Designing a minibinder against a gamma-glutamylcyclotransferase AIG2-like domain

This site on a gamma-glutamylcyclotransferase AIG2-like domain-containing protein is built mostly from loops, where aromatic rings, exposed backbone and charged side chains lie close together. A binder has to cover the greasy surfaces while finding partners for the polar groups beside them. Every structure here is a model, and every verdict on binding is calculated rather than measured.

The target sequence is MTVVAVYGSLRKGMGNHRLLANQTFLSETKTVEKYAMYSLGGFPKIALEGDKVSQIVVELYEVDEAGLARLDMLEGYRGEGHSNFYDRSAVQCEDGNLALIYHIERDGQRPADLVPDGDWVKFVHARGNRY

The starting binder, 79 residues long, is MNIAEKKRFYIMQFLSAIRFMANVIREILDEAEKSPSGGELSKEQKERIIRKLKKIIAASRMIRGILSLPPGEPPKPPQ

Predicted structure:
Amino acid sequence: MTVVAVYGSLRKGMGNHRLLANQTFLSETKTVEKYAMYSLGGFPKIALEGDKVSQIVVELYEVDEAGLARLDMLEGYRGEGHSNFYDRSAVQCEDGNLALIYHIERDGQRPADLVPDGDWVKFVHARGNRY
Amino acid sequence: MNIAEKKRFYIMQFLSAIRFMANVIREILDEAEKSPSGGELSKEQKERIIRKLKKIIAASRMIRGILSLPPGEPPKPPQ
């Protein structure tokens, strides 16, 4: 069993949440450290290095091996050193868990792309976009 | 958006990432051409290009995944 932090389409009420239906919800929390979250035009990313903008609002799930494999497939993660869309690393969360999080380092995002509060659900709801 | 429109929308997002990474590679090549090396790539520049190529490969796989979906199956964007 592995703890994963999700912040975008996998969160409650978002389009991919059902992929976590058979996994165990632990908590809604924030990352201890501040990161930058950017909108990629319908889904977000965070960059673990670079600007420290906000804590990231996350939901933590305990997932089995099959669950983690399905998340890796969704995120385009094939393993460390491979051609990955999202990379996967551990971050410390305020609820005390160390959780795996999917991330993409900044690669051309502009300040206008920032999600300033690090809360994708709040960001989407403020804009009236549920997809 | 209907299913077809969602597929196009996500394909366009991944394509945008590909275009950006290709542009970064072009900038690295231009930087090398203007340097004292006369266009010879340093080890660091080669590694940077390879990392961008890995991202292009990954985004391309995401597009191919969407294109492989049955007509009635909605796409799943990444996180």

The binder's first helix lies against target G41, G42, F43 and F85, and its second follows the target loop from G81 to F85. Its tail reaches the target segment from V6 to L10. Each step makes replacements in the working design, the best binder so far, and is compared with it.

What does A58G do in the second helix? Predicted affinity is essentially unchanged, and the working design stays. Alanine rests against target N84 and F85, whereas glycine only grazes that loop. The methyl group apparently contributes little.

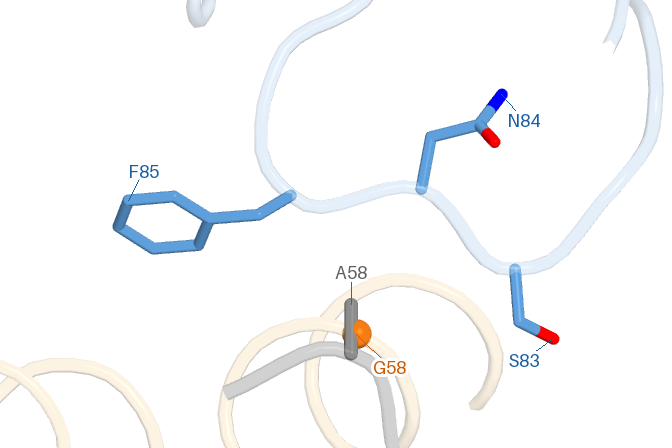
Binder A58G beside target S83, N84 and F85, with the old side chain gray, the new one orange and the target's residues blue. In every panel, a dashed line is a polar contact in that particular model; the text follows the consensus of the predictions, so the two can differ.

How does I57P/P77L fare? The pair underperforms in silico and is dropped. Binder position 57 loses most of its contact with target S83, and proline tends to disrupt a helix. In the tail, leucine keeps the backbone hydrogen bond to target N16 and adds contact with G42 and F43. Neither replacement can be blamed separately.

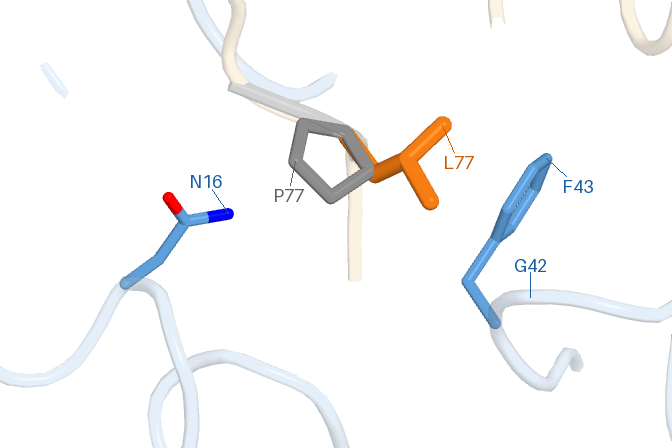
Binder P77L with target N16, G42 and F43.

What follows from M21K in the first helix? Predicted affinity rises, and K21 enters the working design. Methionine only brushes target D107, while lysine lies against it and forms a salt bridge. A long, positively charged side chain seems to suit this acidic loop.

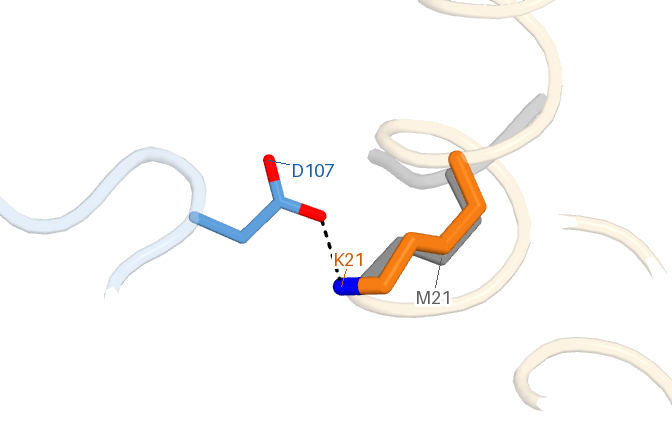
Binder M21K with target D107.

Does Q13N/G72D change the ranking? It stays about level, so neither replacement is kept. Binder Q13, which skims target L40 and G41, gives way to an asparagine that hydrogen-bonds to the G41 backbone. Binder position 72, in a loop, has no lasting target contact as either residue.

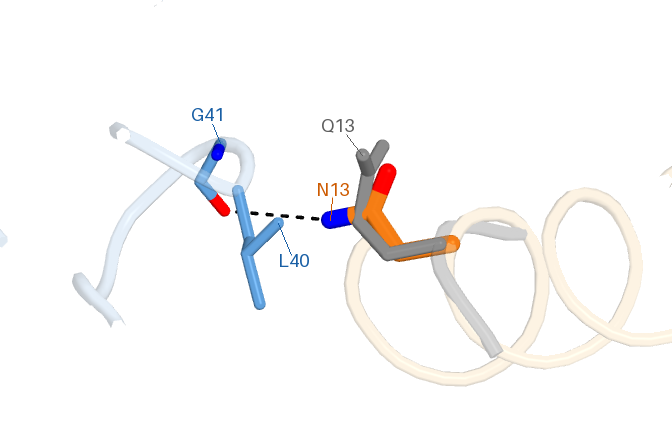
Binder Q13N with target L40 and G41.

What comes of F20M/P78R? The pair is strongly disfavored by the calculation and is discarded. Methionine loosens the first helix's contact with target D107 and G108. In the tail, arginine keeps proline's contacts with target S9, F43 and Y86 and bonds to the L74 backbone, but it loses F85. A charged, flexible chain may fit poorly among these rings, though this step cannot separate the two replacements.

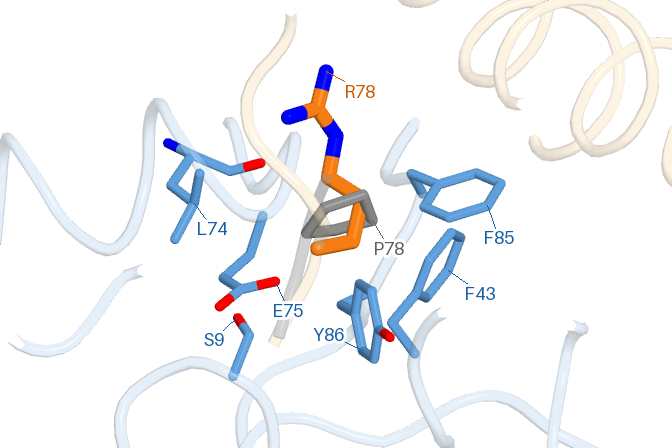
Binder P78R with target S9, F43, L74, E75, F85 and Y86.

How does the second helix respond to M62V? Predicted affinity falls sharply, and methionine stays. Both residues touch target F85, so the local contacts alone do not explain the drop. Short, branched valine may fill the space less well and is less suited to a helix. Farther away, binder K52 loses its salt bridge to target D107.

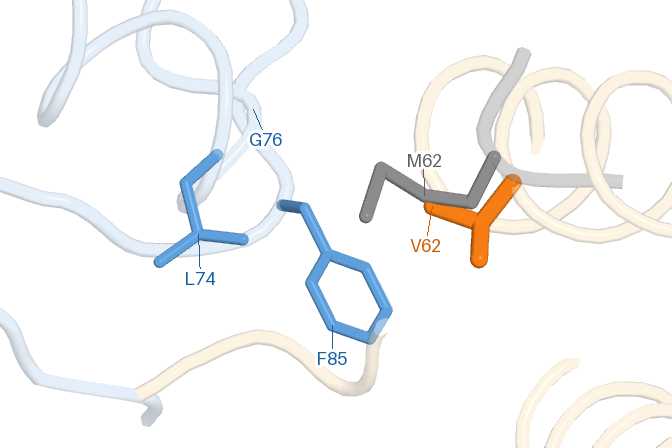
Binder M62V with target L74, G76 and F85.

What is the effect of R61K, one residue earlier? It ranks worse and is set aside. The binder's arginine lies against target R78 despite their shared positive charge. Lysine remains near that charge but loses the close contact. Flat guanidinium groups can stack, which may offset repulsion in a way that lysine cannot.

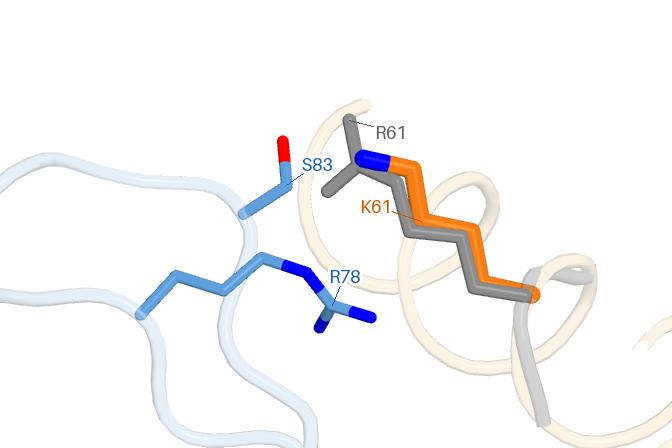
Binder R61K with target R78 and S83.

What happens with A58Q? Predicted affinity decreases steeply, and alanine is retained. The model cannot place this variant reliably on the target, so its contacts are unknown. Since alanine sits directly against target N84 and F85, a lack of room for glutamine is a plausible cause.

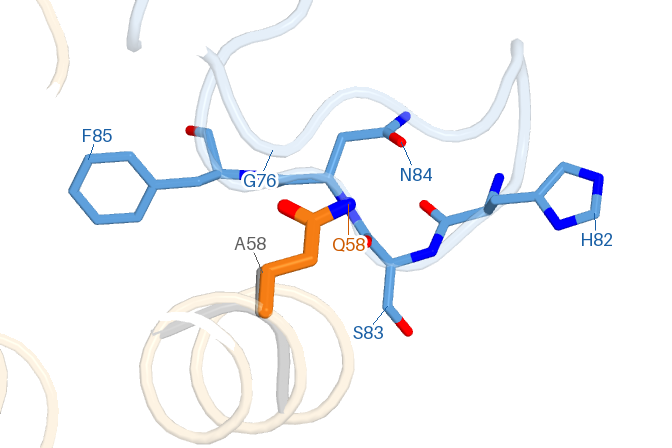
Binder A58Q, laid onto the earlier design's pose, with target G76, H82, S83, N84 and F85.

And with A58Y? This variant also underperforms badly in silico and is dropped, again without a dependable binding arrangement. Tyrosine might seem a natural partner for target F85, but the results with glycine, glutamine and tyrosine together suggest a tight size limit.

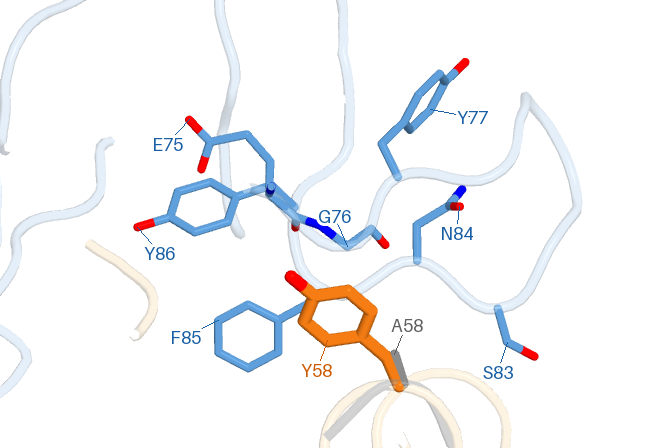
Binder A58Y, laid onto the earlier design's pose, with target E75, G76, Y77, S83, N84, F85 and Y86.

Where does K55R/A58S rank? It ranks worse, leaving the working design as it is. Arginine preserves lysine's bonds to the backbone of target N84 and F85 and its salt bridge to D87. It also reaches target E105, but binder K52 loses its own bridge there. Serine keeps alanine's contacts and adds a hydrogen bond to the N84 backbone. The new polar contacts bring no net benefit, and the cost cannot be assigned to either replacement.

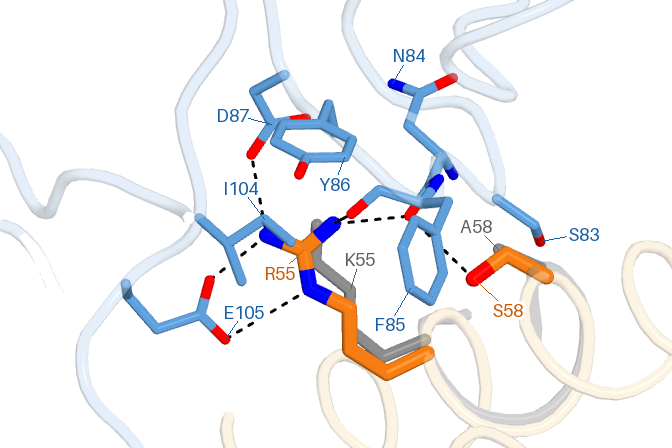
Binder K55R/A58S with target S83, N84, F85, Y86, D87, I104 and E105.

What does M62S do? Predicted affinity falls a long way, so methionine again remains. Serine makes no persistent contact with the target, giving up F85. Taken with valine, this suggests that the position needs nonpolar reach as well as nonpolar character.

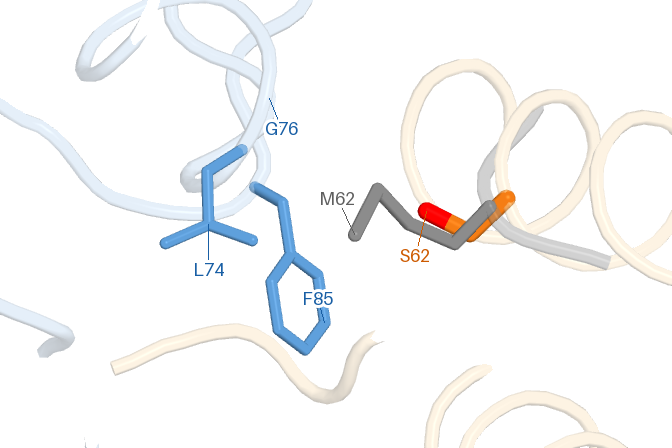
Binder M62S with target L74, G76 and F85.

How does F20M fare alone? It outperforms the working design in silico and is carried forward. Methionine touches target D107 and G108 just as phenylalanine does, so the reason is not evident locally. Its flexibility may let the first helix settle differently, since binder Q13 gains contact with target G41 and a hydrogen bond to the G42 backbone. The result also points to P78R as the likely problem in the earlier pair.

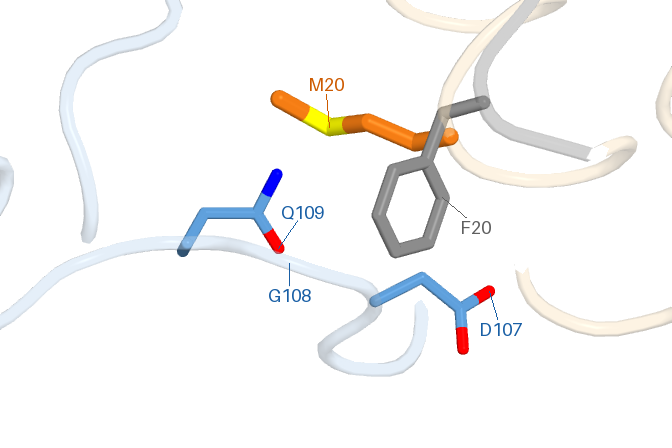
Binder F20M with target D107, G108 and Q109.

What follows from F9Y, early in the first helix? The calculation shows no clear preference, and phenylalanine stays. Tyrosine keeps the contact with target G42 and hydrogen-bonds to its backbone, but loses target Y131. The gain and loss may cancel.

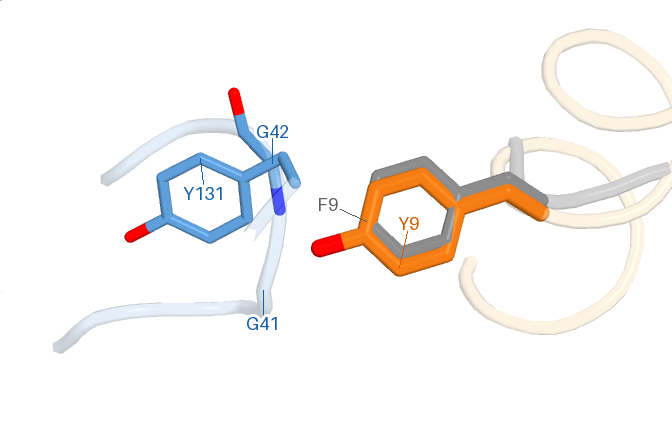
Binder F9Y with target G41, G42 and Y131.

How does the tail respond to P77H? Predicted affinity decreases, and proline is kept. The backbone hydrogen bond to target N16 survives, although binder Q13 loses its bond to target G42. Proline may help by stiffening the tail, which would also fit the decline with I57P/P77L.

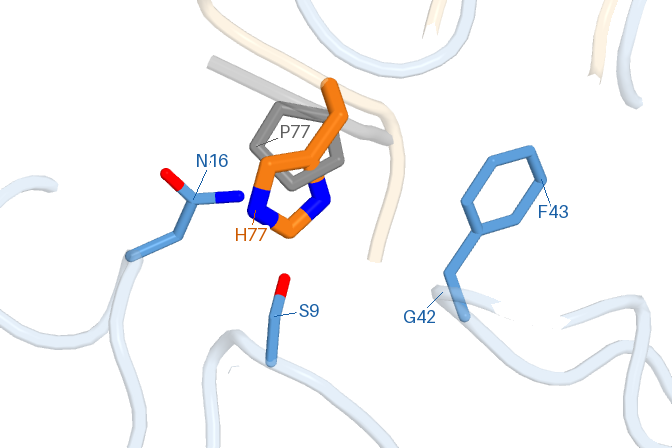
Binder P77H with target S9, N16, G42 and F43.

What is the result of F14R in the first helix? It ranks far worse and is not adopted. Phenylalanine contacts both target F43 and F85, whereas arginine retains only F85. Neighboring binder Q13 also loses its hold on target G42 and F43. Placing a charge between these aromatic rings probably costs both packing and hydration.

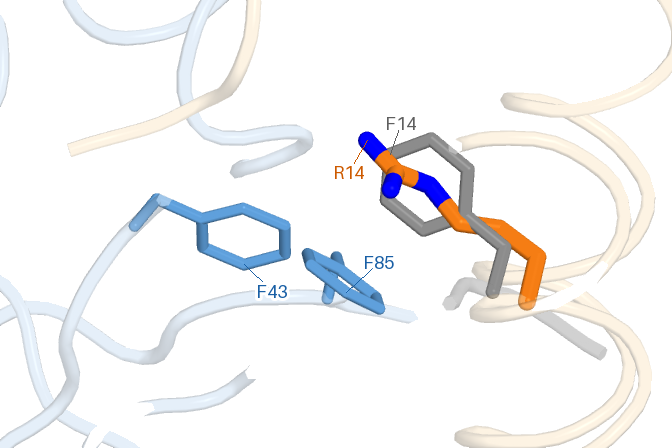
Binder F14R with target F43 and F85.

What comes of A58G/R61Y? Predicted affinity holds roughly steady, so the working design stands. Glycine again only grazes the target loop. Tyrosine gives up arginine's hydrogen bond to the backbone of target S83, but it still lies against target R78, now without the like charge. This fits the idea that a flat group suits binder position 61, although tyrosine is not tested alone.

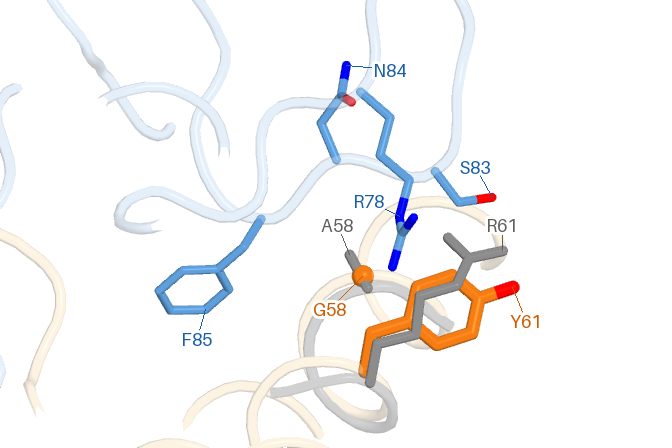
Binder A58G/R61Y with target R78, S83, N84 and F85.

How does Q13N/A17V fare in the first helix? The pair is favored by the calculation, and both replacements join the working design. Asparagine preserves glutamine's contacts with target G41 and F43 and its bond to the G42 backbone. Where alanine hardly reaches target F85, valine nestles against both L40 and F85. Binder K21 also gains a bond to the backbone of target E105, and binder R48 a salt bridge to target D107. Fuller hydrophobic packing is a plausible explanation, but valine's share is not isolated.

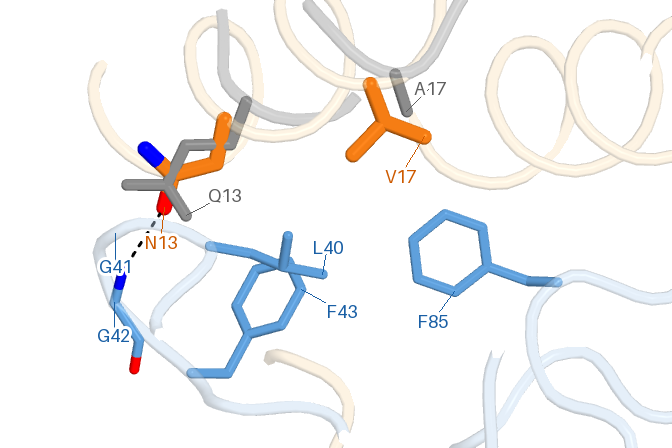
Binder Q13N/A17V with target L40, G41, G42, F43 and F85.

What happens with N13H/K76Q? Predicted affinity falls markedly, and both are discarded. Histidine touches target L40 and F43 but loses G41 and the G42 hydrogen bond, while binder V17 loses L40. In the tail, glutamine gives up most of lysine's contact with target L19. Either replacement, or both, could be responsible.

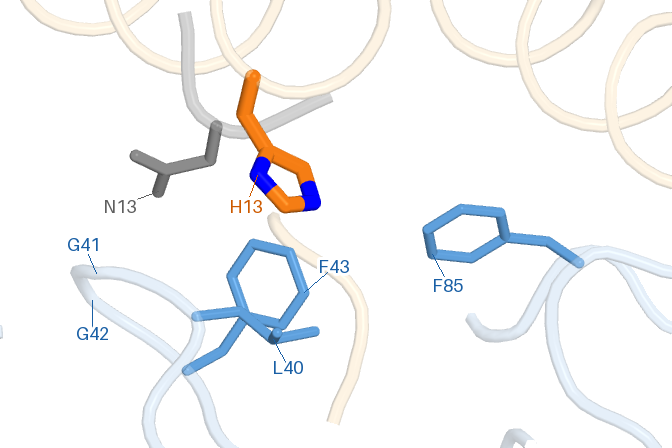
Binder N13H with target L40, G41, G42, F43 and F85.

What does K54R do in the second helix? It ranks about the same, and lysine stays. Arginine keeps the contact with target S83 but loses the hydrogen bond to the G81 backbone, which suggests that this bond is dispensable.

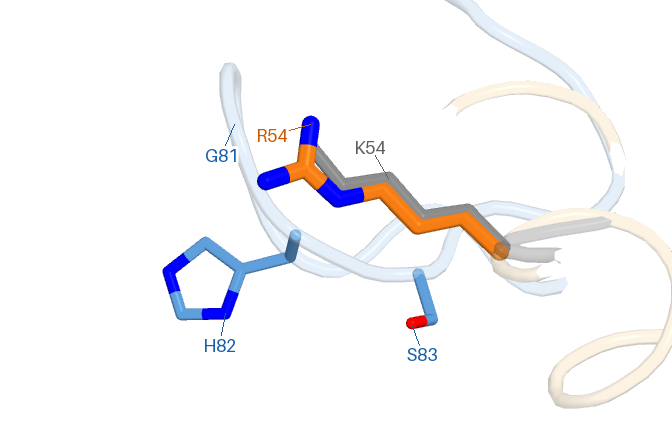
Binder K54R with target G81, H82 and S83.

The best design overall carries Q13N/A17V/F20M/M21K, all in the first helix. It ranks far better than the start, and its interface is predicted with confidence.

Its sequence is MNIAEKKRFYIMNFLSVIRMKANVIREILDEAEKSPSGGELSKEQKERIIRKLKKIIAASRMIRGILSLPPGEPPKPPQ

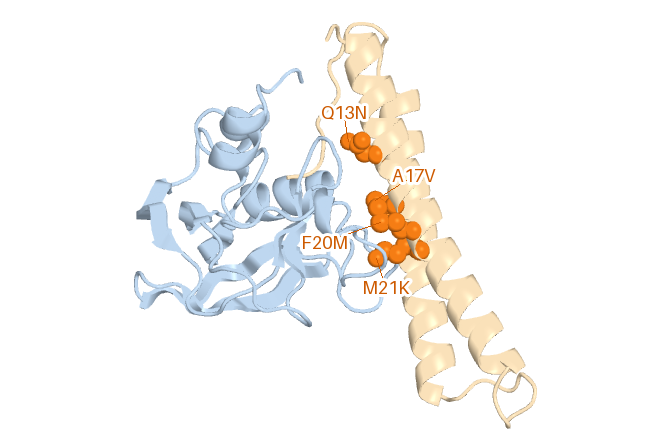
The final complex, with the target pale blue, the binder pale orange and the side chains that differ from the start as orange spheres.

The predictions favor a nonpolar core around target F43 and F85. In the binder, that means aromatic F14, long M62 and compact P78, with V17 extending the patch to target L40. They disfavor arginine at binder position 14, probably also at 78, and shorter side chains at 62. Binder position 58 should stay as small as alanine or glycine.

Around this core, the calculations favor positive charge at binder position 21 facing target D107, and methionine over phenylalanine at 20. They appear to prefer an amide at 13 beside the target's G42 backbone, a flat side chain rather than lysine at 61 against target R78, and proline at 77. Binder K55 and Q79 supply hydrogen bonds to the target backbone in the final model, though neither is tested alone. An added hydrogen bond does not reliably raise predicted affinity, so each polar contact should be weighed against the packing it may displace.